The site on this actinomycete TfoX/Sxy family protein poses a mixed chemical problem: flexible methionines and aromatic rings offer a greasy surface, while arginines and exposed backbone beside them need polar partners. The binder is a nanobody, numbered sequentially along its chain rather than by an antibody scheme, and every mutation is the binder's. All structures and outcomes here are computed predictions, not assay results.

Target: MELLDRVRTLLPDAEEKRMFGGVSFMVEGAMAVAVGPDGLMVRVDRAERESLLDRPGVAEQRMGERVMGGWVRVDAGALAEDAVLREWVGRVVA

Starting design: QVQLQESGGGLVQAGGSLRLSCAASGNIDDILILGWYRQAPGKEREFVAAINVFGDTAYADSVKGRFTISRDNAKNTVYLQMNSLKPEDTAVYYCASLLVRYWGQGTQVTVSS

The two are predicted to dock like this:
Amino acid sequence: MELLDRVRTLLPDAEEKRMFGGVSFMVEGAMAVAVGPDGLMVRVDRAERESLLDRPGVAEQRMGERVMGGWVRVDAGALAEDAVLREWVGRVVA
Amino acid sequence: QVQLQESGGGLVQAGGSLRLSCAASGNIDDILILGWYRQAPGKEREFVAAINVFGDTAYADSVKGRFTISRDNAKNTVYLQMNSLKPEDTAVYYCASLLVRYWGQGTQVTVSS
Repeated sequence: MELLDRVRTLLPDAEEKRMFGGVSFMVEGAMAVAVGPDGLMVRVDRAERESLLDRPGVAEQRMGERVMGGWVRVDAGALAEDAVLREWVGRVVA
Repeated sequence: QVQLQESGGGLVQAGGSLRLSCAASGNIDDILILGWYRQAPGKEREFVAAINVFGDTAYADSVKGRFTISRDNAKNTVYLQMNSLKPEDTAVYYCASLLVRYWGQGTQVTVSS
């Protein structure tokens, strides 16, 4: 099952919007996660961001040269296990 | 902290046009993607349009071809040009930062038949 379908299963009520080269899942009127060709863009607490970047497969999310300081990118390979994907998606609905 | 200030709402006849503005300020990382939502009485808030700092846009199907979102990065201001307005476009329109779940106070748009 592809990453997009797996995220749909976890966020059945979220509005999906194709934008900016990926599929954004909208929760309470804002982007919560976005699925792109390289993995998952996830909104995170800024205070937690630096420790999350130490995890394998987690990198800064950028828009051009600008770092998106409230976000991380999680490589698709790091999301192979459903429990891991569920944890990442669970951050944006809590 | 993000601040969003909408303006430009009002009363307009069906088929008419209106232009909304949203002045944004605060942390630049939090305003890289700005957009508009709307909420009609008794309905859930719905997505209208979004734009990023590069000018890439997204629209709800219900407004494609009629509404145009644009952005002036020097002023951090986003505009929503609404043409061919219909009574069903009547709503409070909220400017939003899509990245930090933040909303302005809203501006009323009323389209009379």

## Trial 1

Asn52His/Thr57Ser/Leu98Glu replaces residues that touch the target's Phe20 and Met63 (Asn52), graze its Phe20 (Thr57), and meet its Met19, Met26 and Met31 (Leu98). This seems to hurt predicted binding badly. No reliable pose emerges. Burying a carboxylate among methionines is a plausible cause, though no mutation is isolated.

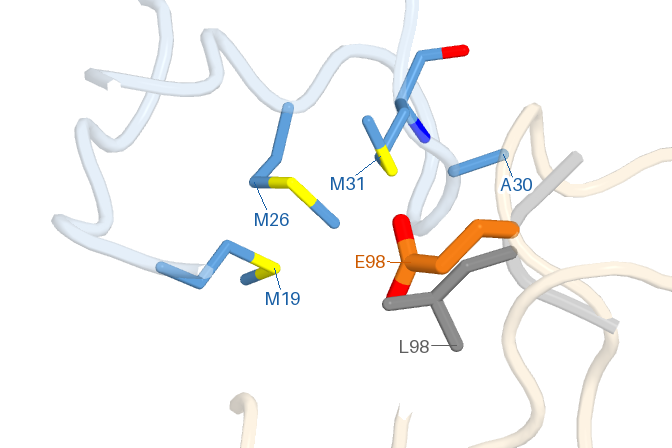
Leu98Glu, laid onto the earlier pose near the target's Met19, Met26 and Met31, with the old side chain gray, the new orange and target residues blue. Throughout, dashed lines are the polar contacts of just the one model drawn; the text follows the consensus of the predictions, so the two can differ.

## Trial 2

In Asp29Glu/Phe54Val/Val100Thr, Asp29 only skims the target's Arg46, Val67 and Gly69, Phe54 rests against its Met63 and Gly64, and Val100 has no steady partner. The combination is predicted to bind more tightly and becomes the running best. Glu29 forms a salt bridge with the target's Arg46, Val54 keeps Met63, and Thr100 brushes Gly29 and Ala30. Glutamate's extra reach may help, but the three share the credit.

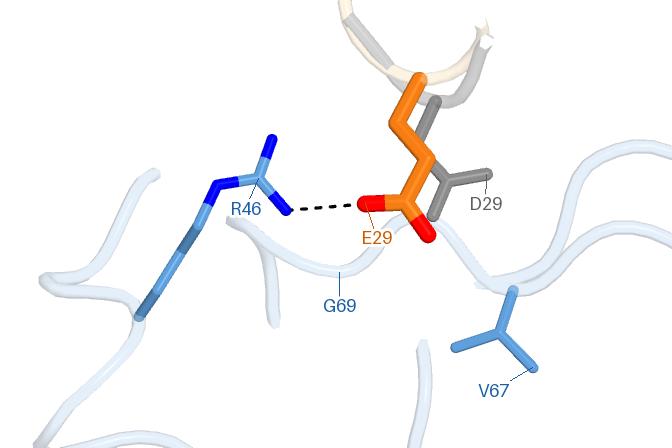
Asp29Glu beside the target's Arg46, Val67 and Gly69.

## Trial 3

Consider Asn52Leu, in CDR2 against the target's Phe20 and Met63. Predicted affinity is lowered. Leucine keeps both partners, so local contacts do not explain the loss, although the binder's Ile28 slips off the target's Arg66.

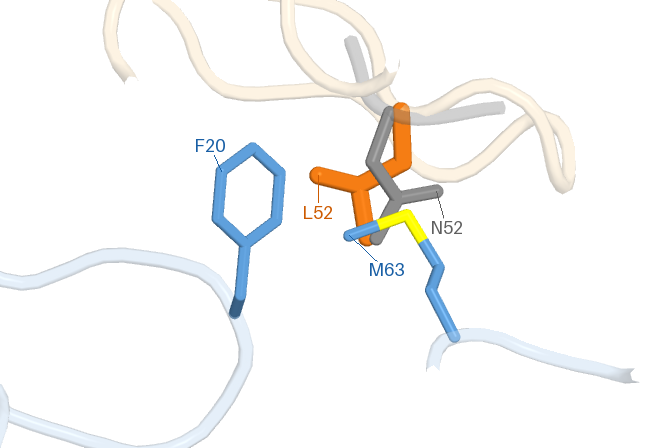
Asn52Leu with the target's Phe20 and Met63.

## Trial 4

Asn52Leu/Thr100Leu/Arg101Lys pairs that mutation with two in CDR3, where Thr100 brushes the target's Gly29 and Ala30, and Arg101 forms a salt bridge with its Glu28 while sitting near its like-charged Arg43. The set strongly disfavors binding in the model. Leu52 keeps its partners, Leu100 grazes the target's Ala30, and Lys101 loses the bridge yet stays near Arg43. The CDR3 pair probably adds to the cost of Leu52.

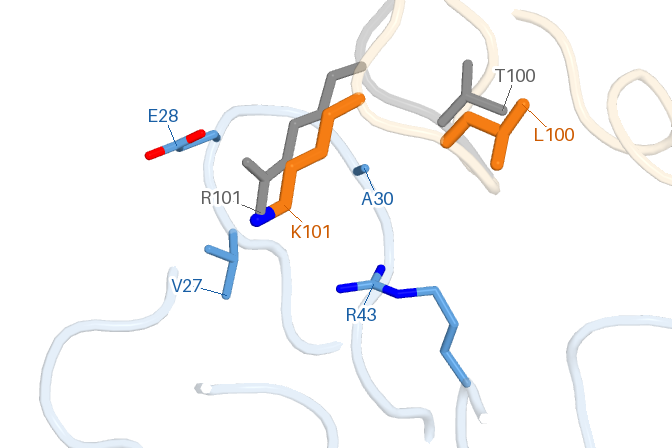
Thr100Leu and Arg101Lys near the target's Val27, Glu28, Ala30 and Arg43.

## Trial 5

Glu29Ile alters the CDR1 residue paired with the target's Arg46. It seems to hurt predicted binding. Isoleucine lies against the target's Met68 instead, and this nonpolar contact apparently cannot replace a polar one.

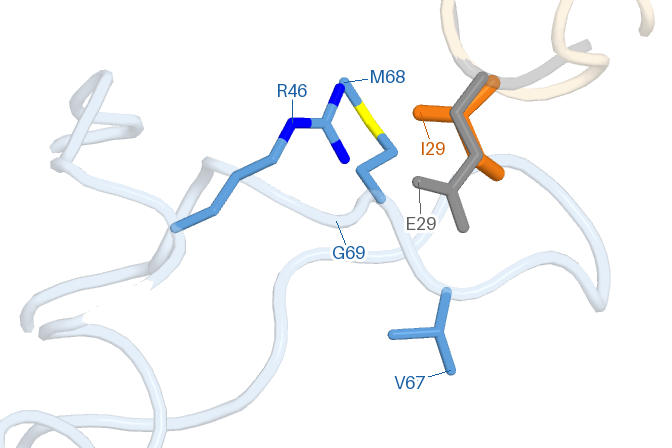
Glu29Ile among the target's Arg46, Val67, Met68 and Gly69.

## Trial 6

Leu32Gln changes a CDR1 residue in light contact with the target's Met63, Arg66 and Met68. The binder is predicted to become less potent. Glutamine leans on the target's Arg66 and Met68 and hydrogen-bonds to its Val67 backbone, but the gain may not repay stripping water from an amide between methionines.

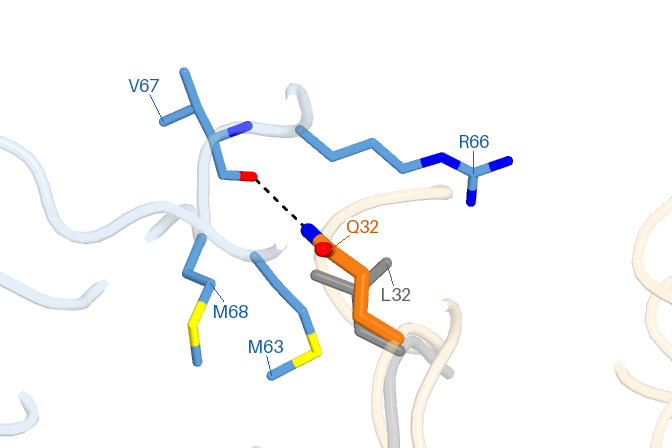
Leu32Gln beside the target's Met63, Arg66, Val67 and Met68.

## Trial 7

Consider Leu98Ala, where the CDR3 leucine rests on the target's Met19 and shares a backbone hydrogen bond with its Met31. Computed affinity falls. The bond survives, but the Met19 contact goes, and the binder's Ile33 loses the target's Met31. Alanine probably leaves this hydrophobic cluster underfilled.

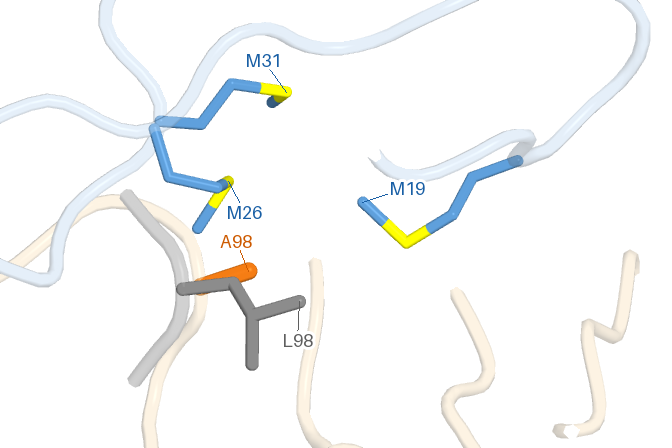
Leu98Ala with the target's Met19, Met26 and Met31.

## Trial 8

Leu98Val puts a shorter branched side chain against the target's Met19 and Met31. It disfavors predicted binding. Valine keeps both the Met19 contact and the backbone bond, yet the binder's Ile33 again loses the target's Met31, suggesting that leucine's length holds the cluster together.

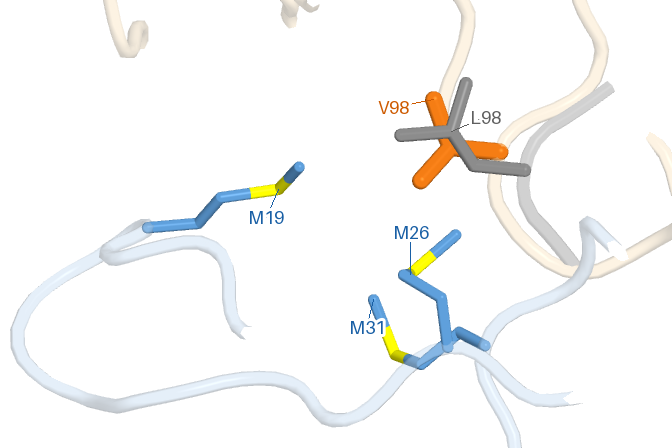
Leu98Val with the target's Met19, Met26 and Met31.

## Trial 9

Glu29Gln/Asp30Glu/Thr57His changes two acids that pair with the target's Arg46 and a threonine skimming its Phe20. The set seems binding-neutral in the prediction, so the running best stands. Both salt bridges vanish and His57 remains peripheral, but Gln29 hydrogen-bonds to the backbone of the target's Val67 and Gly69. Those bonds may compensate, implying that polarity matters here as well as charge.

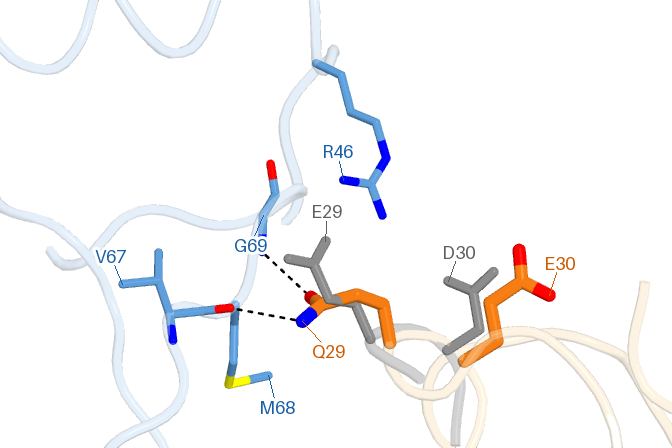
Glu29Gln and Asp30Glu near the target's Arg46, Val67, Met68 and Gly69.

## Trial 10

Ile28Leu reshapes the CDR1 side chain lying against the target's Arg66. Predicted potency is about equal, and the mutation is not kept. Leucine makes only glancing contact, so nonpolar packing against this arginine appears to be worth little.

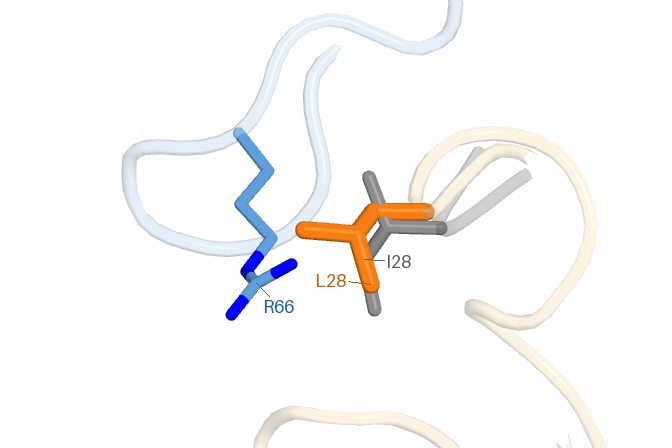
Ile28Leu beside the target's Arg66.

## Trial 11

Consider Asp56Gly/Thr57Trp/Arg101Phe. Asp56 contacts the target's Phe20, Thr57 grazes it, and Arg101 bridges to the target's Glu28 near Arg43. Modelled affinity is lowered. Gly56 and Trp57 only skim the target's Phe20, while Phe101 lies against its Glu28 and Ala30. Weaker coverage of Phe20 may contribute, but the effects cannot be separated.

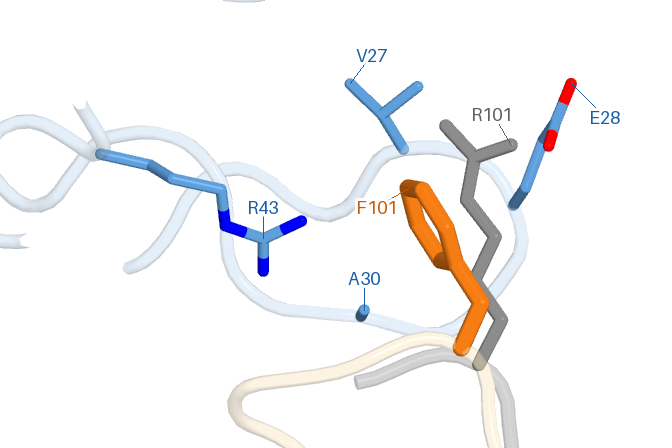
Arg101Phe near the target's Val27, Glu28, Ala30 and Arg43.

## Trial 12

Asn52Asp swaps an amide for a carboxylate against the target's Phe20 and Met63. It disfavors binding in the model. Both contacts persist, so the cost may lie in placing a charge on a nonpolar surface. Since leucine also loses, this position seems to prefer a small, neutral polar group.

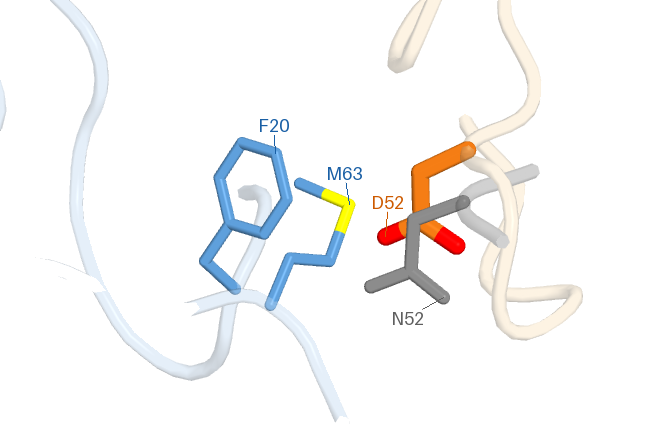
Asn52Asp with the target's Phe20 and Met63.

## Trial 13

Leu32Val/Asp56Ser/Arg101Glu spans all three CDRs. Leu32 brushes the target's Met63, Arg66 and Met68, Asp56 touches its Phe20, and Arg101 pairs with its Glu28. This seems to hurt predicted binding severely. The model cannot place the binder confidently. An acid facing the target's Glu28 could be repelled, but any of the three may be responsible.

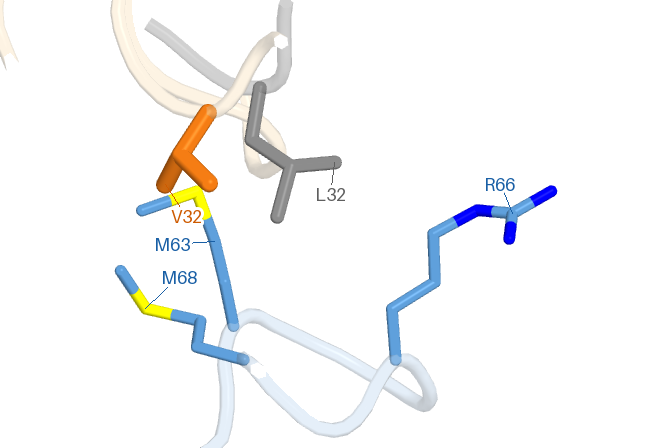
Leu32Val, laid onto the earlier pose near the target's Met63, Arg66 and Met68.

## Trial 14

Arg101Gly removes the side chain that bridges to the target's Glu28 and lies near its Arg43. The binder is predicted to be more potent and becomes the running best. Glycine merely brushes the target's Gly29 and Ala30. Relief from repulsion or crowding near Arg43 probably outweighs the lost salt bridge.

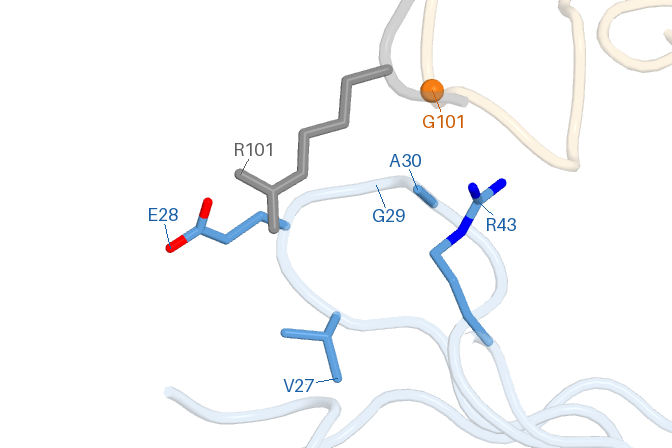
Arg101Gly near the target's Val27, Glu28, Gly29, Ala30 and Arg43.

## Trial 15

Consider Asn52Leu on this background, with asparagine still against the target's Phe20 and Met63. Predicted affinity drops again. Leucine retains both partners, and the binder's Ala58 even gains the target's Phe20, so the contacts leave this loss unexplained.

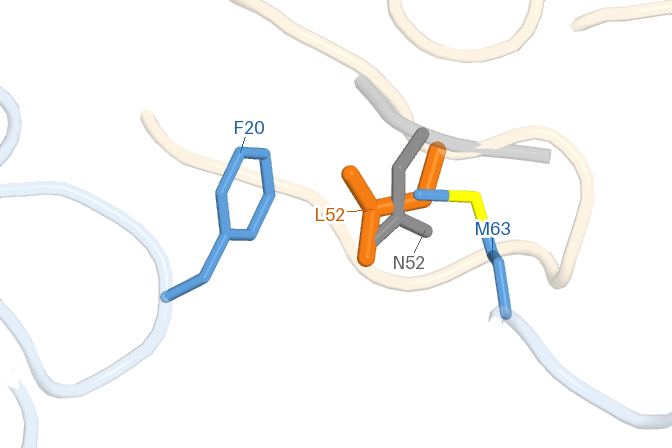
Asn52Leu with the target's Phe20 and Met63.

## Trial 16

Ala58Ser adds a hydroxyl where CDR2 meets the target's Met19. Its predicted influence on binding is neutral, and alanine stays. Serine keeps that contact and hydrogen-bonds to the target's Phe20 backbone, perhaps only replacing a bond to water.

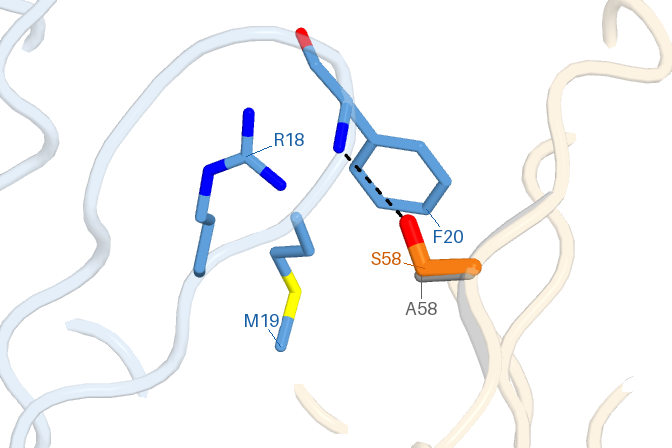
Ala58Ser beside the target's Arg18, Met19 and Phe20.

## Trial 17

Ala58Leu enlarges the same residue against the target's Met19. It seems to hurt computed binding. Leucine gains no new partner, while the binder's Val54 loses the target's Met63 and its Glu29 loses a hydrogen bond to the target's Gly69 backbone. The extra bulk may shift the pose.

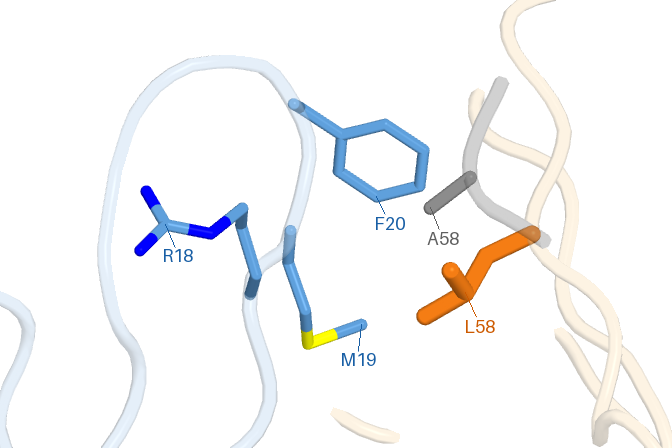
Ala58Leu beside the target's Arg18, Met19 and Phe20.

## Trial 18

Ile28Glu puts an acid where isoleucine rests against the target's Arg66. Predicted potency rises, and the mutation is kept. The binder's Glu28 forms a salt bridge with that arginine, and its neighbor Glu29 gains contact with the target's Met68 and hydrogen bonds to Trp71 and the Gly70 backbone. Matching the charge probably seats CDR1 more firmly.

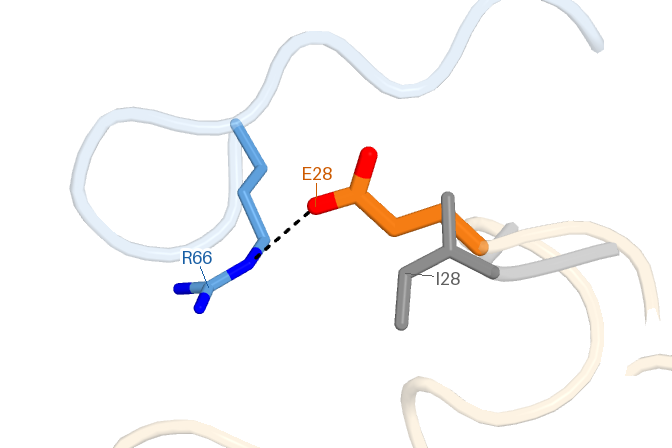
Ile28Glu beside the target's Arg66.

## What the target wants

The best design carries Ile28Glu/Asp29Glu/Phe54Val/Val100Thr/Arg101Gly. It has a confidently modelled interface and is predicted to bind far better than the start.

Final design: QVQLQESGGGLVQAGGSLRLSCAASGNEEDILILGWYRQAPGKEREFVAAINVVGDTAYADSVKGRFTISRDNAKNTVYLQMNSLKPEDTAVYYCASLLTGYWGQGTQVTVSS

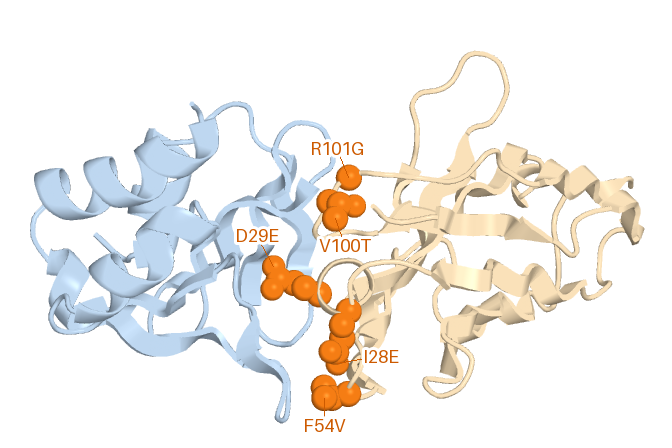
The whole final complex, with the target pale blue, the binder pale orange and side chains that differ from the start as orange spheres.

The predictions favor a hydrophobic core with an acidic CDR1 edge. Binder Leu98 covers the target's Met19 and Met26 and bonds to its Met31 backbone, and shorter side chains there fare worse. Binder Leu32, Ile33, Val53, Val54 and Leu99 together cover the target's Phe20, Met31, Met63, Met68 and Trp71, though only positions 32 and 54 are varied. At the edge, glutamates at binder positions 28 and 29 meet the target's Arg66 and Arg46, with Glu29 also bonding to nearby backbone.

Elsewhere the predictions favor restraint in the binder: asparagine at 52, alanine or serine at 58, and glycine at 101, near the target's Arg43. They argue against leucine or aspartate at 52, bulk at 58, glutamine at 32, a nonpolar residue at 29 and, less certainly, a charge at 98.